# Designing a minibinder against a TlpA family disulfide reductase

The target is a TlpA family protein disulfide reductase from Halobacteria, possibly a single domain of the full protein.

Target sequence: MEPLDVETIDASGSSDGTVTVPQRGQVTVLELFATWCSVCESMMSELTTAHERLGDEVQFVSVTNEPLGETVTRADVSAWWTDHEGAWTLGADTGLTLTQRLDAKGVPYTVVFDADNRITWSHRGRTDASKLETVVERARTE

The site consists largely of loops, which present Trp36, the stretch from Asn65 to Val72, Leu96 and the stretch from Asp103 to Val107. Helices contribute Glu41, Thr99 and Gln100, and a strand contributes Arg124. The binder has 64 residues and meets this surface with two helices.

Starting binder: QRRRRRRRLLKTLKDILEHLLEMLEEARRAREEGPSEAIAKAIRILEKDIKYYRKKIEELEEEA

All structures and binding outcomes here come from computation rather than measurement. Each trial swaps residues in the reference, the best binder so far, beginning with the starting design.

## Trial 1

Once Arg8Lys, Met23Gln and Tyr52Phe are introduced, predicted binding stays about the same, and the reference stands. In the first helix, position 8 still grazes target Gln100, and Gln23 lies against target Trp36 as methionine did. In the second, Phe52 keeps tyrosine's contacts with target Pro67, Glu70 and Thr71, suggesting that the hydroxyl is dispensable. Binder Glu22 loses its salt bridge to target Arg124 at no evident cost.

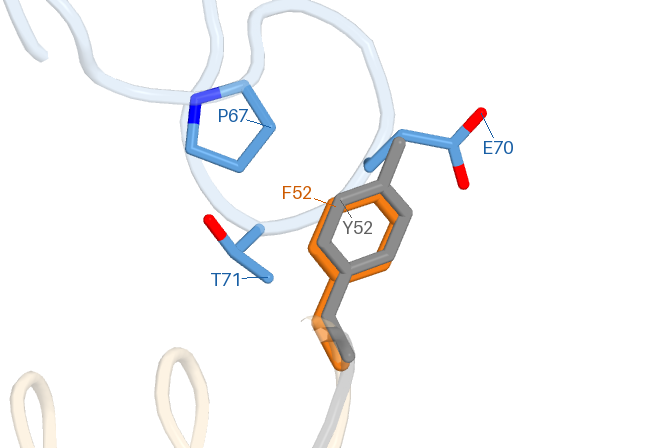
Tyr52Phe beside target Pro67, Glu70 and Thr71, with the old side chain gray, the new one orange and target residues blue. These views use one predicted model apiece and draw its polar contacts as dashes; the text follows the consensus of the predictions, so the two can differ.

## Trial 2

The expectation is that His19Trp, Asp49Tyr and Tyr53Phe greatly weaken binding, so they are dropped. Trp19 touches target Trp36 and Lys105 through Val107, but lacks histidine's hydrogen bonds to Arg124 and the Val107 backbone. Tyr49 hydrogen-bonds to target Glu66 instead of Thr71, while Phe53 stays against Pro67. Binder Met23 loses target Trp36, and the Glu22 salt bridge disappears. Two bulkier side chains may crowd the interface.

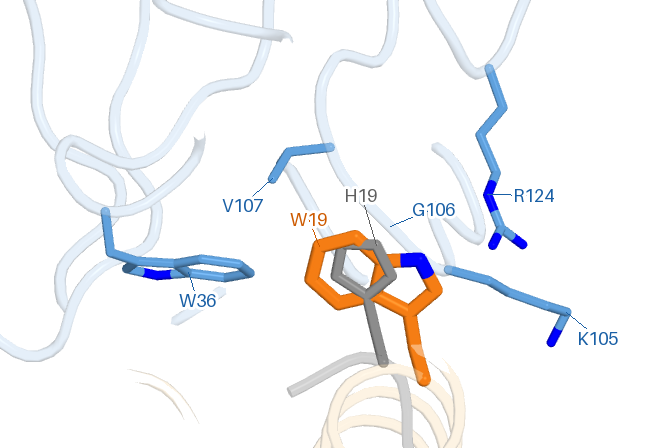
His19Trp with target Trp36, Lys105, Gly106, Val107 and Arg124.

## Trial 3

Predicted affinity after Glu22Tyr, Tyr52Phe and Tyr53Phe is essentially unchanged, and the reference is kept. Tyr22 gives up the salt bridge to target Arg124 and finds no lasting partner. Both phenylalanines preserve the tyrosines' contacts around target Pro67. The rings therefore seem to matter more than their hydroxyls or that salt bridge.

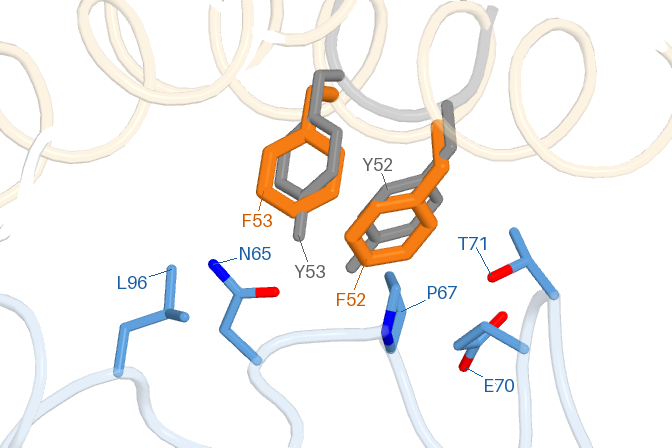
Tyr52Phe and Tyr53Phe near target Pro67, Glu70 and Thr71.

## Trial 4

The Glu22Arg, Lys48Val variant is predicted to bind far less strongly than the reference and is discarded. It cannot be placed reliably on the target, so only the old contacts offer clues. Arg22 would bring a positive charge near target Arg124. Valine, shorter than lysine and less suited to a helix, might not reach target Thr71.

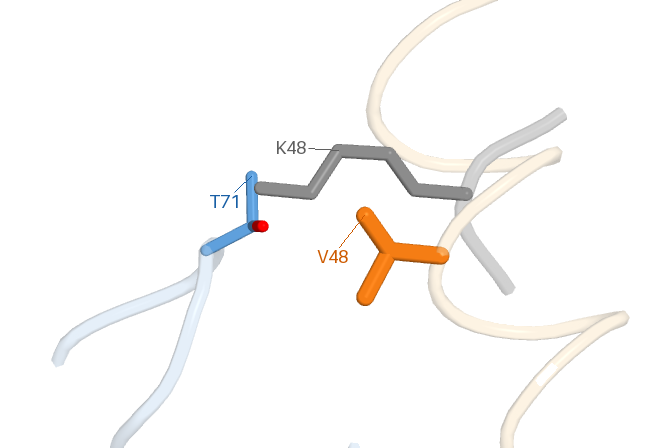
Lys48Val beside target Thr71.

## Trial 5

Versus the reference, the Leu9Tyr, Asp15Asn, His19Ile variant is probably a much weaker binder, and it is set aside. Its position on the target is uncertain. Leu9 only grazed target Leu96 and Gln100, but Asp15 formed a salt bridge with target Lys105, which neutral asparagine cannot do. Isoleucine also lacks the flat ring that His19 laid against target Trp36. Either loss could contribute.

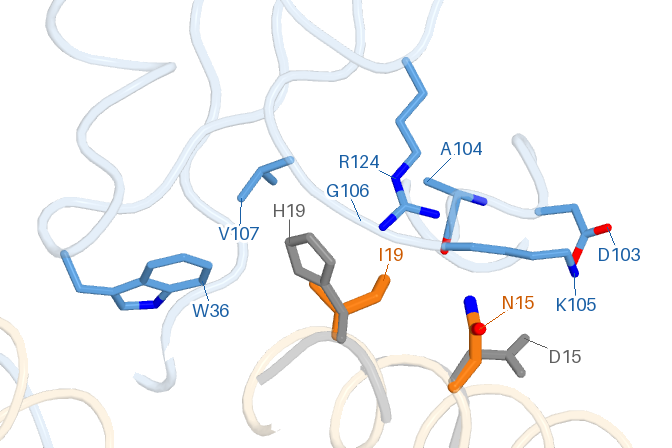
His19Ile and Asp15Asn, overlaid on the earlier pose, near target Trp36, Asp103, Lys105 and Val107.

## Trial 6

With Thr12Ile, Glu22Tyr and Tyr52Met in place, the modelled interaction weakens sharply, and the reference remains. No dependable binding arrangement emerges. Tyr22 was tolerated in trial 3, so suspicion falls on the other swaps. Isoleucine may fit poorly where Thr12 nestled among target Leu96, Thr99 and Gln100, and methionine removes the ring beside target Pro67.

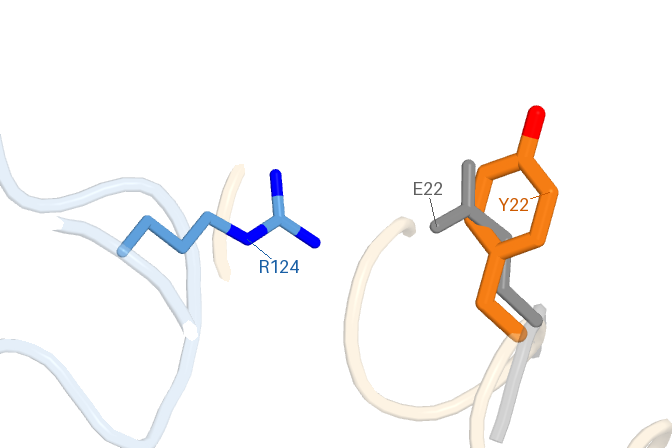
Glu22Tyr, overlaid on the earlier pose, beside target Arg124.

## Trial 7

Leu46Gly, Lys48Arg and Tyr52Met are expected to weaken binding greatly and are not kept. Gly46 retains little of leucine's contact with target Trp36, and glycine tends to destabilize helices. Met52 keeps target Pro67 but loses Glu70 and Thr71. Arg48 adds a hydrogen bond to the target's Pro67 backbone. Elsewhere, binder His19 loses target Trp36 and binder Thr12 loses Leu96. New contacts with target Cys37 and Val107 apparently cannot compensate.

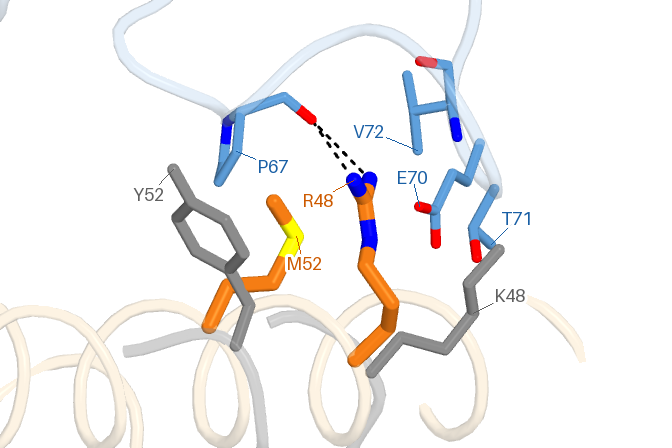
Tyr52Met and Lys48Arg with target Pro67, Glu70, Thr71 and Val72.

## Trial 8

Computed affinity after Lys11Arg, Asp15Ser and Tyr52Trp is reduced, so the reference holds. Arg11 loses lysine's salt bridge to target Asp103, and Ser15 loses aspartate's to target Lys105. The Glu22 bridge also goes. Trp52 keeps tyrosine's partners, which makes the disrupted charge pairs at 11 and 15 the likelier cause.

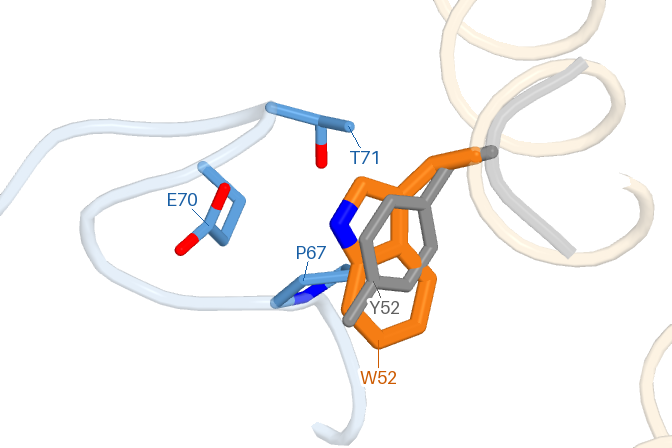
Tyr52Trp against target Pro67, Glu70 and Thr71.

## Trial 9

The His19Phe, Glu37Ala, Ala38Lys variant is predicted to bind more strongly and becomes the reference. Phe19 gives up histidine's hydrogen bonds but rests against target Trp36, Lys105, Gly106 and Val107. Lys38, in the second helix, gains a salt bridge to target Glu41, while the Glu22 bridge is lost. Position 37 stays clear of the target.

A nonpolar ring and a new charge pair could both help, and their shares cannot be separated. Trp19 had the same partners in trial 2, so contacts alone do not explain the contrast. Ring size or the accompanying swaps may.

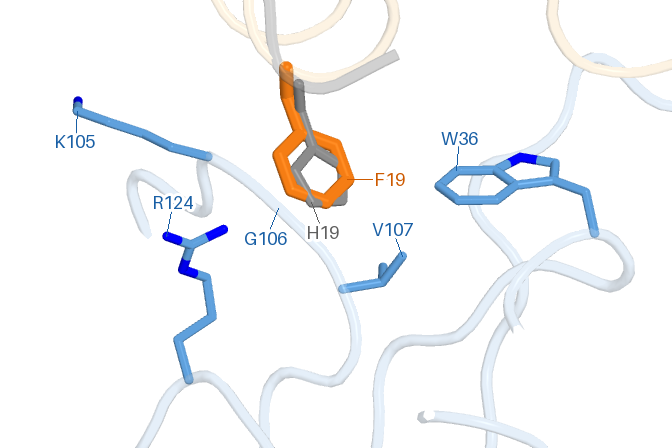
His19Phe with target Trp36, Lys105, Gly106, Val107 and Arg124.

## Trial 10

Against the new reference, the Asp15Glu, Phe19Ala variant is probably far weaker, and it is dropped. Ala19 reaches none of the ring's partners. Glu15 loses contact with target Lys105 while remaining near the like charge of target Asp103. The vacated space beside target Trp36 is a plausible cause, though the longer acid may add to it.

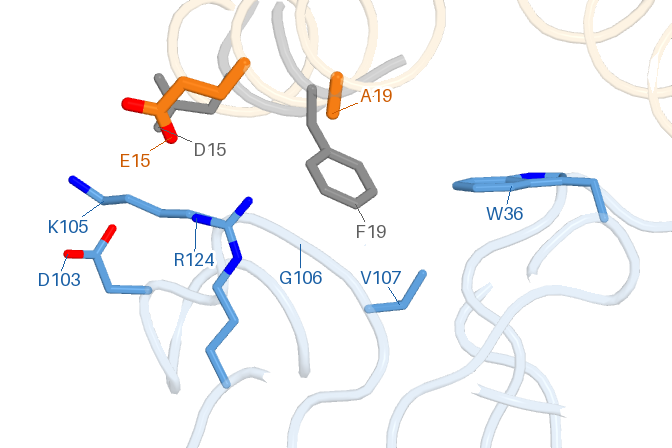
Phe19Ala and Asp15Glu near target Trp36, Asp103, Lys105 and Val107.

## Trial 11

Once Ile16Val, Glu18Ala and Leu21Glu are introduced, the predicted interaction strengthens, and this variant becomes the reference. Val16 only brushes target Leu96 and Thr99, whereas isoleucine sat firmly against Leu96. Binder Tyr53 now contacts Leu96, perhaps because the smaller side chain leaves room. Positions 18 and 21 make no lasting target contact before or after, so the contacts explain little of the gain.

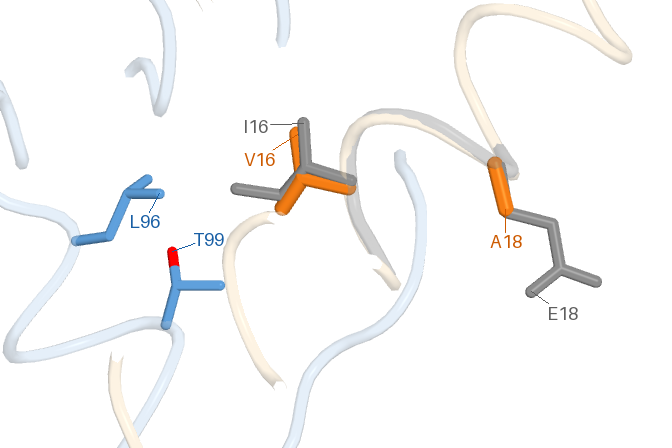
Ile16Val and Glu18Ala, with target Leu96 and Thr99.

## Trial 12

Arg8Lys and Ala42Val are expected to leave binding about unchanged and are not carried forward. Lys8 loses arginine's packing against target Gln100 but keeps the backbone hydrogen bond to it. Val42 touches target Trp36 as alanine did, so a little extra bulk seems tolerated without benefit.

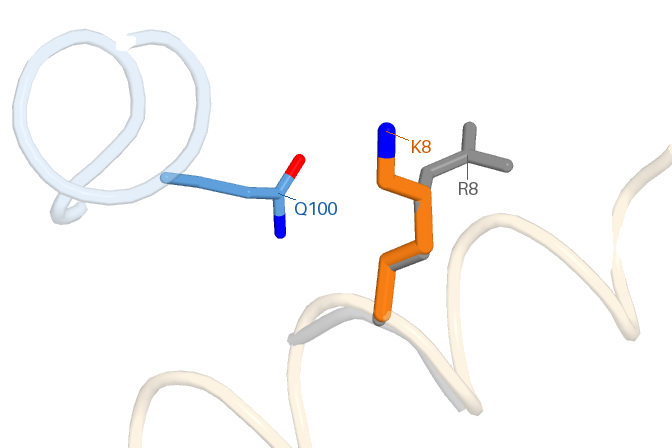
Arg8Lys beside target Gln100.

## Trial 13

Predicted affinity after Arg8Leu, Leu9His and Leu13Ser is greatly reduced, and the reference stays. The variant has no reliable placement. The old leucines only skimmed target Gly95, Leu96 and Gln100, so their contacts hardly account for the drop. Polar replacements may instead disturb packing between the binder's own helices, though a role for Leu8 cannot be excluded.

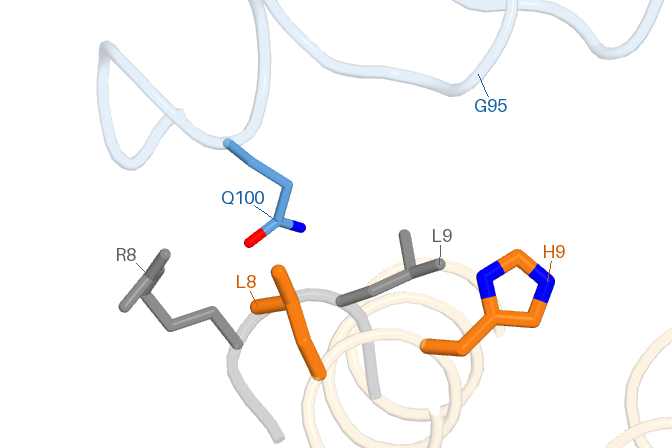
Arg8Leu and Leu9His near target Gly95 and Gln100.

## Trial 14

The Phe19Tyr, Leu46Tyr, Tyr52His variant binds far less strongly in the prediction and is discarded. The binder sits differently on the target. Tyr19 leaves target Trp36 and hydrogen-bonds to Asn65, Tyr46 hydrogen-bonds to Trp36, and His52 loses contact altogether. The new hydrogen bonds seem a poor exchange for the earlier packing.

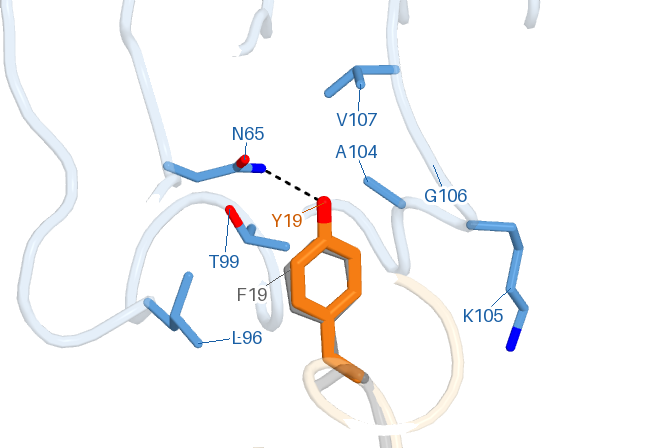
Phe19Tyr, with the old binder overlaid on the new pose, near target Asn65, Leu96, Thr99 and Lys105.

## Trial 15

Versus the reference, the Val16Ser, Ala42Met, Asp49Asn variant is probably the weaker binder, and it is not kept. Asn49 removes a negative charge near target Glu66 and still hydrogen-bonds to Thr71, while Met42 stays against target Trp36. However, Ser16 loses its light touch on target Leu96 and Thr99, and binder Tyr53 loses both target Pro67 and a hydrogen bond to the Asn65 backbone. These losses may outweigh any electrostatic relief.

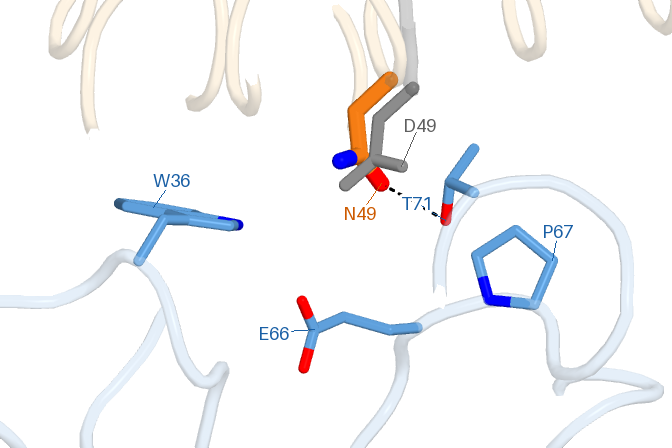
Asp49Asn with target Trp36, Glu66, Pro67 and Thr71.

## Trial 16

With Arg8Ala and Asp49Ala, the modelled interaction strengthens, and the variant becomes the reference. Ala8 keeps the backbone hydrogen bond to target Gln100. Ala49 gives up the hydrogen bond to target Thr71 but removes the like charge near Glu66, and binder Ile45 gains contact with target Val72. Asn49 also removed that charge, in a variant that fared worse, so alanine's small size, its helix preference or the accompanying swaps may matter too.

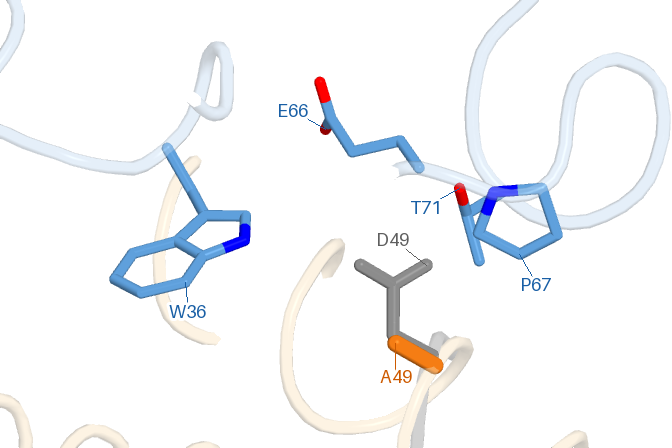
Asp49Ala with target Trp36, Glu66, Pro67 and Thr71.

## What this target wants from a binder

The best design comes from trial 16. It carries Arg8Ala, Ile16Val, Glu18Ala, His19Phe, Leu21Glu, Glu37Ala, Ala38Lys and Asp49Ala, and is predicted to bind far better than the start, with a confidently modelled interface.

Final binder: QRRRRRRALLKTLKDVLAFLEEMLEEARRAREEGPSAKIAKAIRILEKAIKYYRKKIEELEEEA

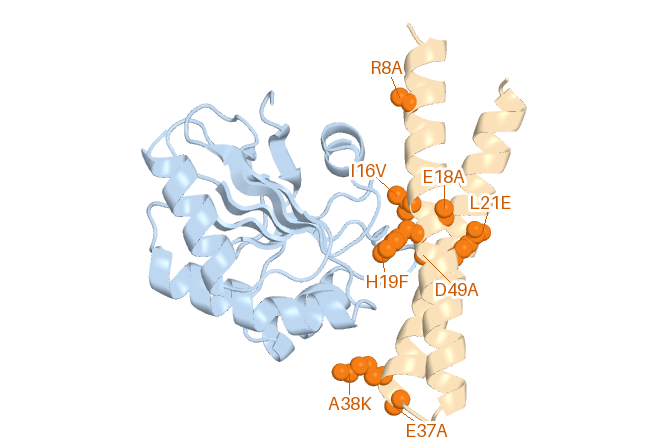
The final complex, with the target pale blue, the binder pale orange and side chains that differ from the start as orange spheres.

Because swaps came in groups, preferences at single positions are inferences. The predictions favor a nonpolar surround for target Trp36, built from binder Phe19, Leu20, Met23, Ala42, Ile45 and Leu46. Phenylalanine fares best at 19, while 23 tolerates glutamine and 42 valine. Tyrosine or phenylalanine at 52 and 53 suits target Pro67, and Thr12 and Val16 suit the patch around target Leu96.

Among polar contacts, the predictions favor binder Lys11 and Asp15 opposite target Asp103 and Lys105, Lys38 opposite Glu41, and Lys48 along Thr71. Alanine serves at 49, near target Glu66, and at 8, where the backbone supplies the hydrogen bond. A salt bridge to target Arg124 appears optional.

The changes to avoid, judging from the variants predicted to be weaker, are removing or enlarging the ring at 19, placing glycine or tyrosine at 46, using methionine or histidine at 52, breaking the charge pairs at 11 and 15, and making positions 9, 13 or 16 polar.